# Fitting a minibinder to the Lj965 prophage protein

The surface this binder covers on the bacterial Lj965 prophage protein is made largely of strands, bordered by loops and the start of the chain. It is rich in arginine, lysine and histidine, with hydrophobic side chains among them. The binder is a helical protein of 74 residues.

Target sequence: MADMHLTQAEADALLAMAKHRSDEERYDFPMGGQSLSIPLRSHDHREHFLLDLHRARINLAKVKFQSRARQVVVLARLDLGGAPHRNPDDTEVPAPHLHLYREGYGHRWAYPVPAERFRDVADLWRTLEDFMAYCNIVEPPIIERGLFT

Starting binder: NKELRKVSKAIAYLMLTFDLGFYNEDEDEVTEAEVDKLADALQKFLIKRGITAKDLQDSDNIWRAMQEFKKALQ

Predicted structure:
């Protein structure tokens, strides 16, 4: 597909790489219809990542958390709420589901959310914390929980 | 050309599956027809701007092209 093709080993390494906030900005957890993209970096500053948060305008339970590398490569995306996802092999995975980079497919593959890593998907704040841990964000950005989490 | 089409299709898929100012918040399964349609428009945009597949091997250039394309669609 895109020339930003990663081998699976490269993508796995980037997902597992320790990530640190790139700034000391205070961010608000998104309100309905809002998106947020927060810069992260590797310890040695050689890799750059984004943590994306999005909350749907109409269905406020429909939330997405996403980790990207190198501006445009989706490493992981957690979808809370919404429709089932149809994988390239024609199977469907209901929400919540976890998209993971798969070489040759980008982020087209989704899997059941691993219960050992996501302890309470009904709790948006806890799930954000679990997602950041899943992506090995060791120095998380400063995100205000807000009134509507 | 063939390489530019591959890049355009990958970028179109990214735009349609995440909110880069284009994402449908009621996210349903993205069809191949939707991807092809957006990829056609993007490829024409890139050709008009003289942007090649080689230019788009750099992720920063990909990001910039996406932002400029989004502005052109507005």

Every structure and binding outcome here is a computational estimate, untested by measurement. Each mutant carries one or two swaps in the binder and is compared with the working design, the best one so far.

## K9->F

What does an aromatic ring do in place of binder K9, a first-helix residue with no steady target contact? The mutant scores about level with the working design and is set aside. F9 finds no lasting partner either, which probably explains the tie.

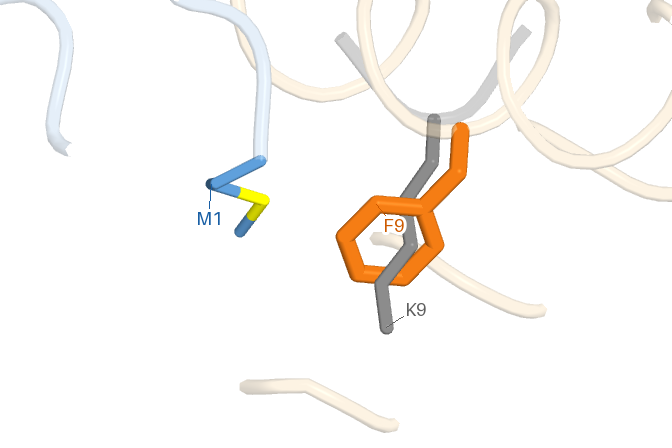
K9->F near target M1, with the old side chain gray, the new one orange and target residues blue. Here and below, any dashes link polar atoms that lie close in one sampled model; some don't hold up in repeat predictions, and the text doesn't count them.

## F18->Y and Y23->R

In the first helix, F18 rests against target D52 and Q66, while Y23 lies on target H54 and hydrogen-bonds to K64. What comes of swapping both? The calculation has no real preference, so neither swap stays. Y18 hydrogen-bonds to target Q66 and R68 and touches V74, while R23 holds nothing steadily. Gains and losses may cancel.

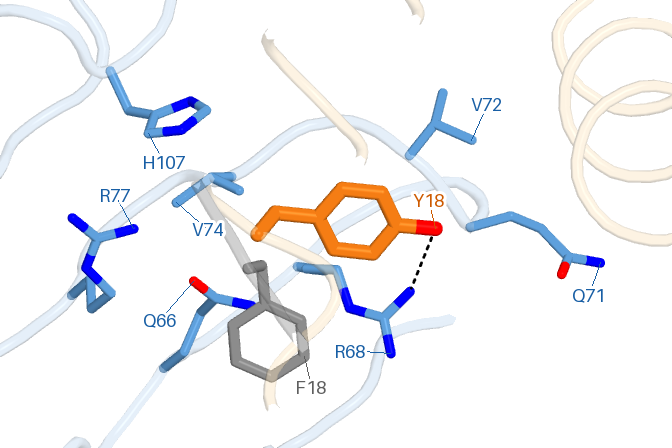
F18->Y with target Q66, R68, V72 and V74.

## K9->S

Does a small polar side chain matter where K9 holds no steady contact? The result is another tie, and K9 remains. Serine also has no firm partner, suggesting that the interface asks little of this side chain.

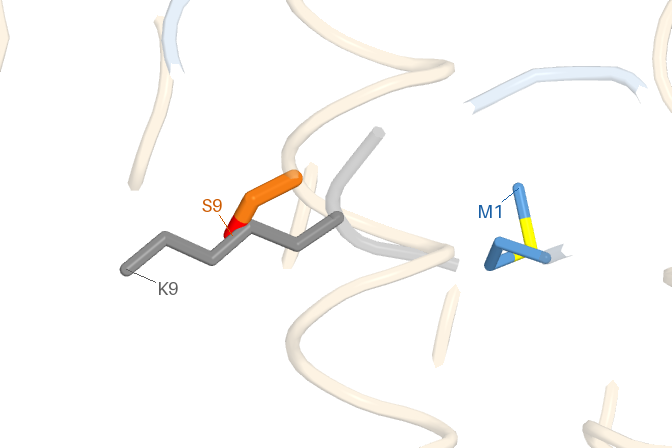
K9->S near target M1.

## A53->N

A53, in the third helix, has no regular partner on the target. What happens with asparagine there? The mutant scores about the same and is not kept. N53 stays unengaged, and a new hydrogen bond from binder Q57 to the backbone of target A2 brings no evident benefit.

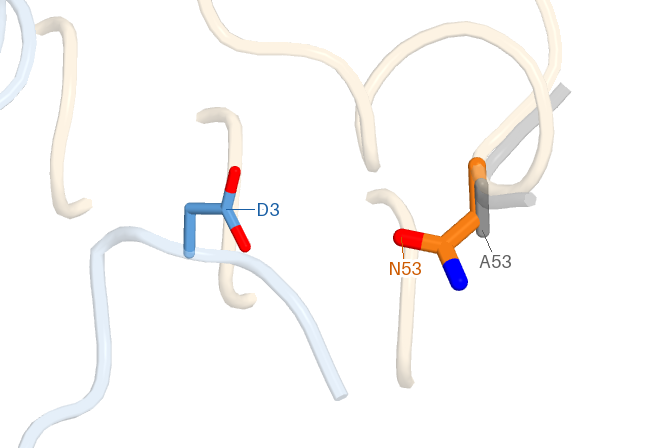
A53->N near target D3.

## V7->I and I62->K

V7 in the first helix grazes target M1, and I62 in the fourth sits against target M4 and V72. How do isoleucine and lysine fare there? The pair is disfavored by the calculation, which cannot place the binder reliably. A charge between two greasy target side chains is the likelier problem, though neither swap is tested alone.

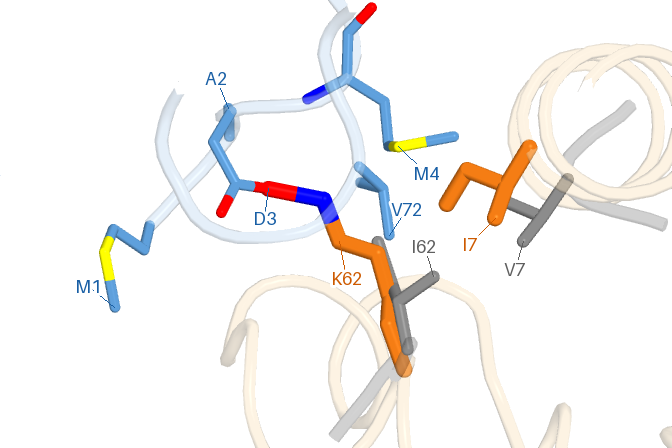
I62->K and V7->I with target M1, M4 and V72.

## E25->K and D28->Y

In the binder's acidic loop, E25 lies against target A56 and hydrogen-bonds with R57 and K62, while D28 brushes target A83. What follows from replacing both acids? The mutant roughly ties and is dropped. The binder shifts, both new residues only skim the target, and hydrogen bonds to target R77 and R86 disappear. The contacts do not explain why this costs so little.

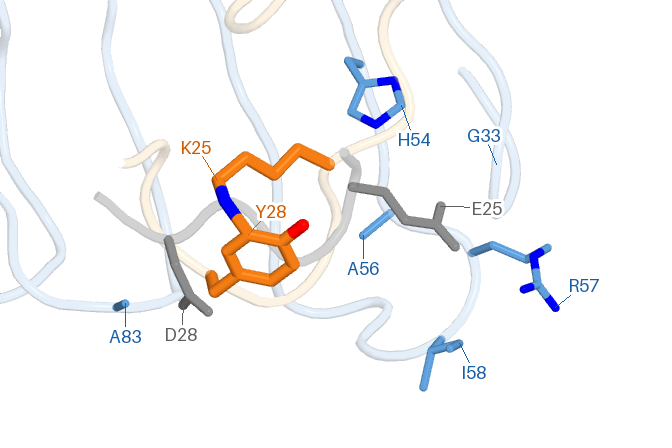
E25->K and D28->Y with target H54, A56, R57 and A83.

## E29->I

Loop residue E29 hydrogen-bonds to target H85 and the backbone of R86. What does a hydrophobic replacement do? The calculation is indifferent, and E29 stays. I29 gives up both bonds and only brushes target A83, so those bonds may be worth little.

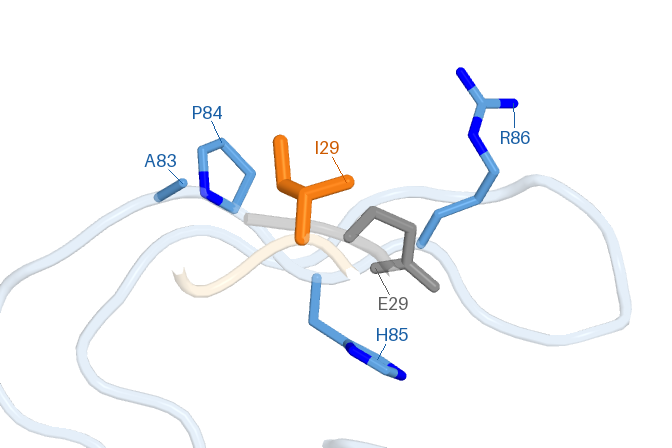
E29->I with target A83, P84, H85 and R86.

## L56->P

How does the third helix respond to proline at L56, which has no steady target contact? This mutant scores below the working design. Its position on the target becomes uncertain, plausibly because proline disrupts the helix and removes a side chain that supports the fold.

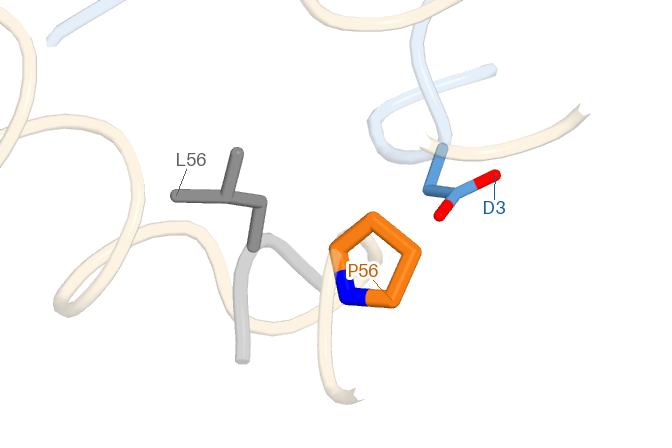
L56->P near target D3, with the mutant laid onto the earlier design's pose.

## L14->F and F18->R

In the first helix, L14 leans on target V72, and F18 on target D52 and Q66. What if one grows and the other becomes positive? The calculation disfavors the pair and finds no dependable binding mode. F14 may crowd V72, or R18 may be repelled by the target's arginines, but their effects cannot be separated.

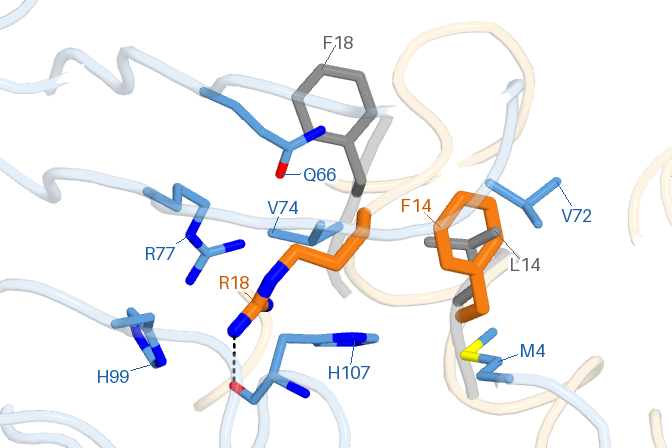
F18->R and L14->F with target M4, Q66, V72 and R77.

## Y13->Q

Y13, in the first helix, lies against target H107 and R108. How does glutamine compare? It scores below tyrosine, and the model cannot settle on a pose. Histidine and arginine both have flat groups that pair well with an aromatic ring, and a flexible amide probably covers them poorly.

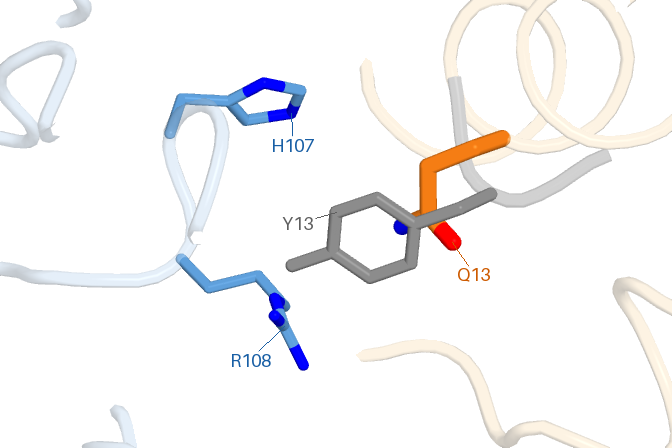
Y13->Q with target H107 and R108.

## A10->F and Y23->L

A10 in the first helix holds no steady contact, while Y23 engages target H54 and K64. What does moving the aromatic bulk achieve? The mutant scores about level and is left behind. F10 reaches target M4 and H5, but L23 loses the tyrosine's contacts, possibly an even trade.

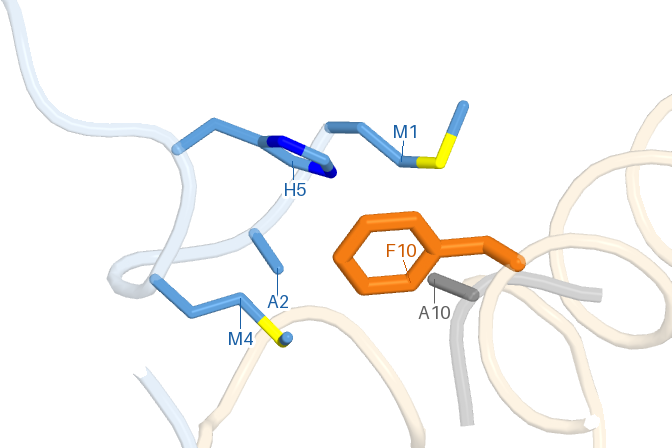
A10->F with target M1, A2, M4 and H5.

## Y13->K and D26->Y

Y13 rests on target H107 and R108, and the backbone of loop residue D26 hydrogen-bonds to target K62. How do lysine and tyrosine do in their places? The pair is disfavored, with no trustworthy pose. Losing the ring at 13 fits the glutamine result, and lysine may also repel R108. The share due to Y26 is unknown.

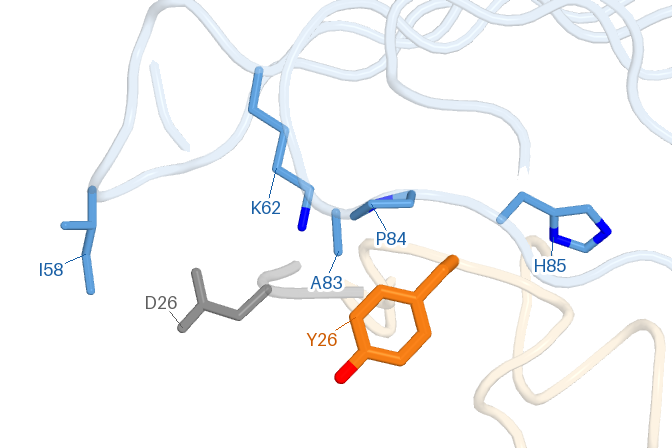
D26->Y with target K62, A83 and H85, the mutant laid onto the earlier design's pose.

## A10->D

What does an acid do at A10, where alanine has no lasting target contact? The mutant scores above the working design and takes its place, so D10 is carried forward. Aspartate sits against target M4 and hydrogen-bonds to H5. Phenylalanine reached the same residues without a net gain, albeit alongside another swap, so the hydrogen bond and a charge that suits this basic surface may be what count.

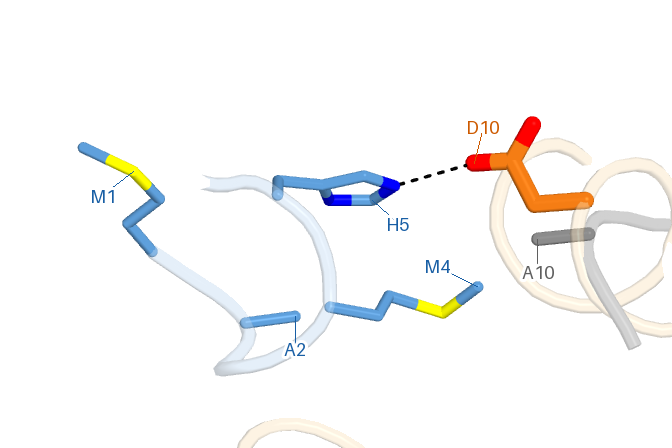
A10->D with target M1, A2, M4 and H5.

## E25->V and L56->A

In the updated model, E25 forms a salt bridge with target R57, and L56 grazes target A2. What happens with smaller hydrophobic residues at both? The mutant scores below the working design. Neither new residue keeps a steady contact, and binder D28 loses its salt bridge to target K62. Lost charge pairing could be responsible, but the earlier tie with lysine at 25 leaves room for A56 to be the cause.

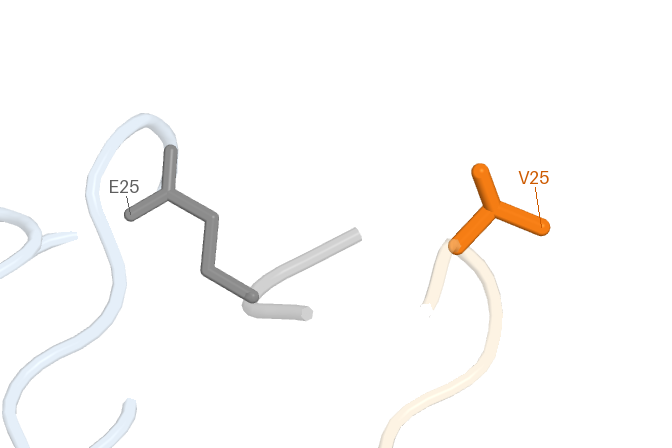
E25->V, with the old binder laid onto the new pose and no target residue close enough to draw.

## Y13->W and Y23->E

Y13 still lies on target H107 and R108, while Y23 now has no steady partner. What do a larger ring and an acid bring? The calculation rates the mutant about equal, and neither swap is kept. W13 preserves the tyrosine's contacts, consistent with a taste for aromatic rings here. E23 hydrogen-bonds to target S35 and touches H54, while binder D28 lets go of target K62 and A83.

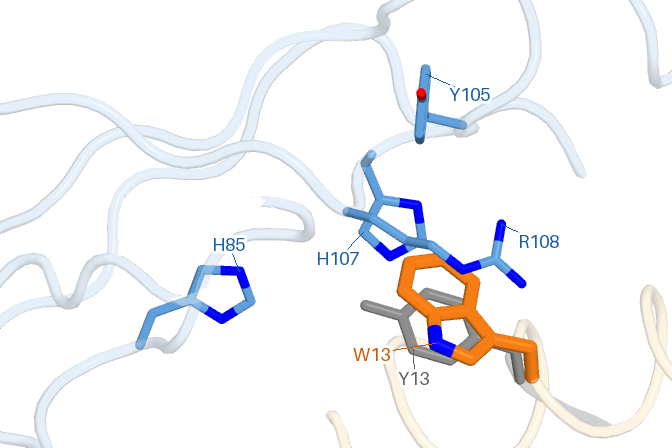
Y13->W with target H85, Y105, H107 and R108.

## F18->G and L20->E

F18 now sits against target Q66, R68 and V74, and nearby L20 has no steady contact. What follows from removing the ring and adding an acid? The calculation strongly favors this mutant, and both swaps join D10 in the working design.

G18 hydrogen-bonds to target Q66 through its backbone, while E20 has no steady partner. Other gains appear elsewhere: binder D19 forms a salt bridge with target R68, D10 forms one with target R108, and F22 reaches target L53. Glycine may let this stretch settle closer to the strands, and E20 may add general attraction to the basic surface. Neither swap can be credited alone.

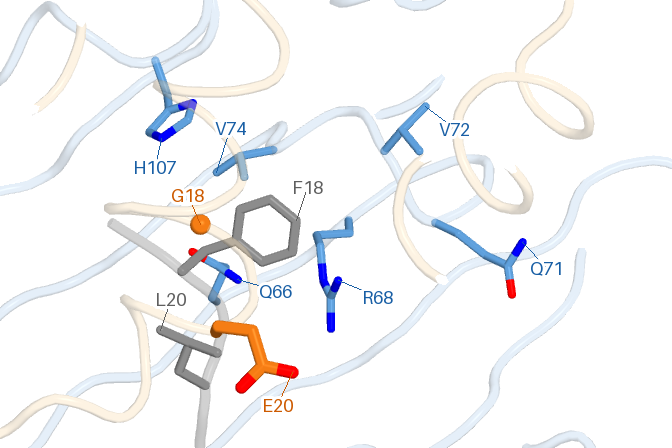
F18->G and L20->E with target Q66, R68, V72 and V74.

## Y13->L and W63->N

Y13 covers target H107 and R108, while W63 in the fourth helix hydrogen-bonds to target Q71 and lies against both it and V72. How does the binder fare without these rings? It scores far below the working design. L13 still touches both partners and N63 keeps Q71, but the V72 contact goes, and binder F22 loses hold of target D52, L53 and K64. The smaller side chains may brace the binder less well, though either swap could dominate.

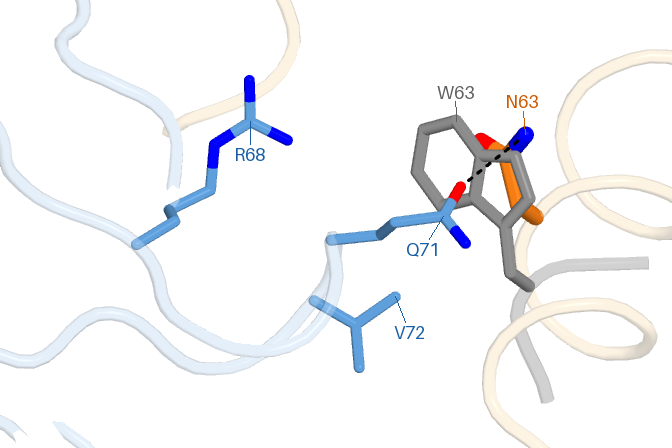
W63->N with target R68, Q71 and V72.

## E25->D

E25 rests on target A56 and R57, forms a salt bridge with R57, and hydrogen-bonds with R57's backbone and with K62. What does an acid one carbon shorter do? It is disfavored by the calculation. D25 keeps those hydrogen bonds and adds one to target H54, but loses the salt bridge and its packing against R57. Reach probably matters in this pose, although the earlier, shifted binder tolerated lysine here.

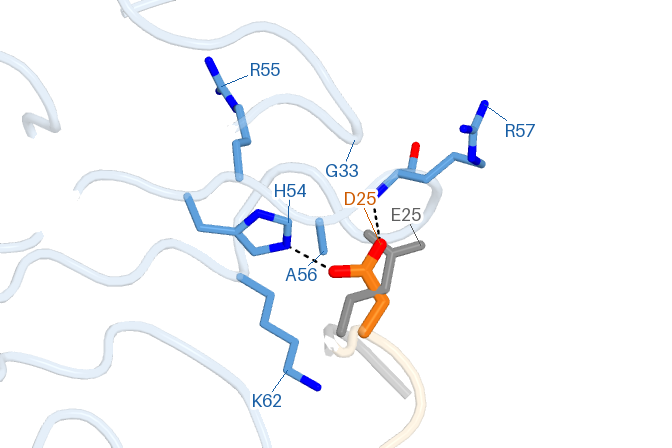
E25->D with target H54, A56, R57 and K62.

## K9->P and M66->L

K9 only brushes target R108, and M66 in the fourth helix only brushes target V72. What do proline and leucine do there? The mutant falls far below the working design and cannot be placed with confidence. Since position 9 accepted phenylalanine and serine, proline distorting the first helix is the likely cause, though L66 may contribute.

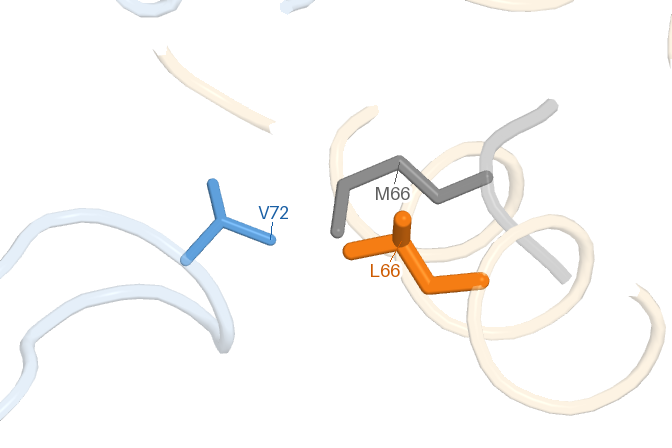
M66->L near target V72.

## What this target wants from a binder

The best design overall carries A10->D, F18->G and L20->E. It scores far above the starting binder, and its interface is predicted with confidence.

Final binder: NKELRKVSKDIAYLMLTGDEGFYNEDEDEVTEAEVDKLADALQKFLIKRGITAKDLQDSDNIWRAMQEFKKALQ

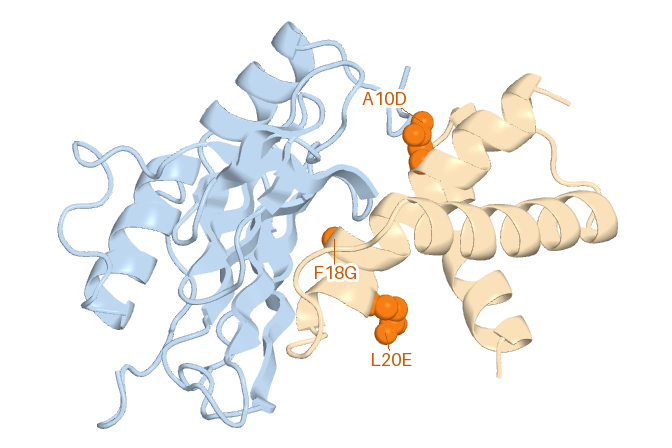
The final complex, with the target pale blue, the binder pale orange and the side chains that differ from the start as orange spheres.

The predictions favor hydrophobic contact with target M4 and V72, supplied by binder I11, L14, I62 and W63, and an aromatic ring at binder position 13 against target H107 and R108. Binder T17 adds hydrogen bonds to target R77 and H107. Along the strands, they favor glycine at 18 together with glutamate at 20. In that design, binder F22 lies across target D52, L53, H54, K64, F65, Q66 and R77, although it is never swapped itself. Neighboring Y23 also makes contact, but earlier mutants replace it without a net loss.

Around these contacts, the predictions favor acids that meet the target's basic residues: binder D10 with H5 and R108, D19 with R68, E25 with R57, and D28 with K62. In the final pose, position 25 does better with glutamate than with aspartate.

The calculation argues against proline within the helices and against losing the ring at 13. With less certainty, because the swaps come in pairs, it also disfavors positive charge at 18 or 62, extra bulk at 14 and a small side chain at 63.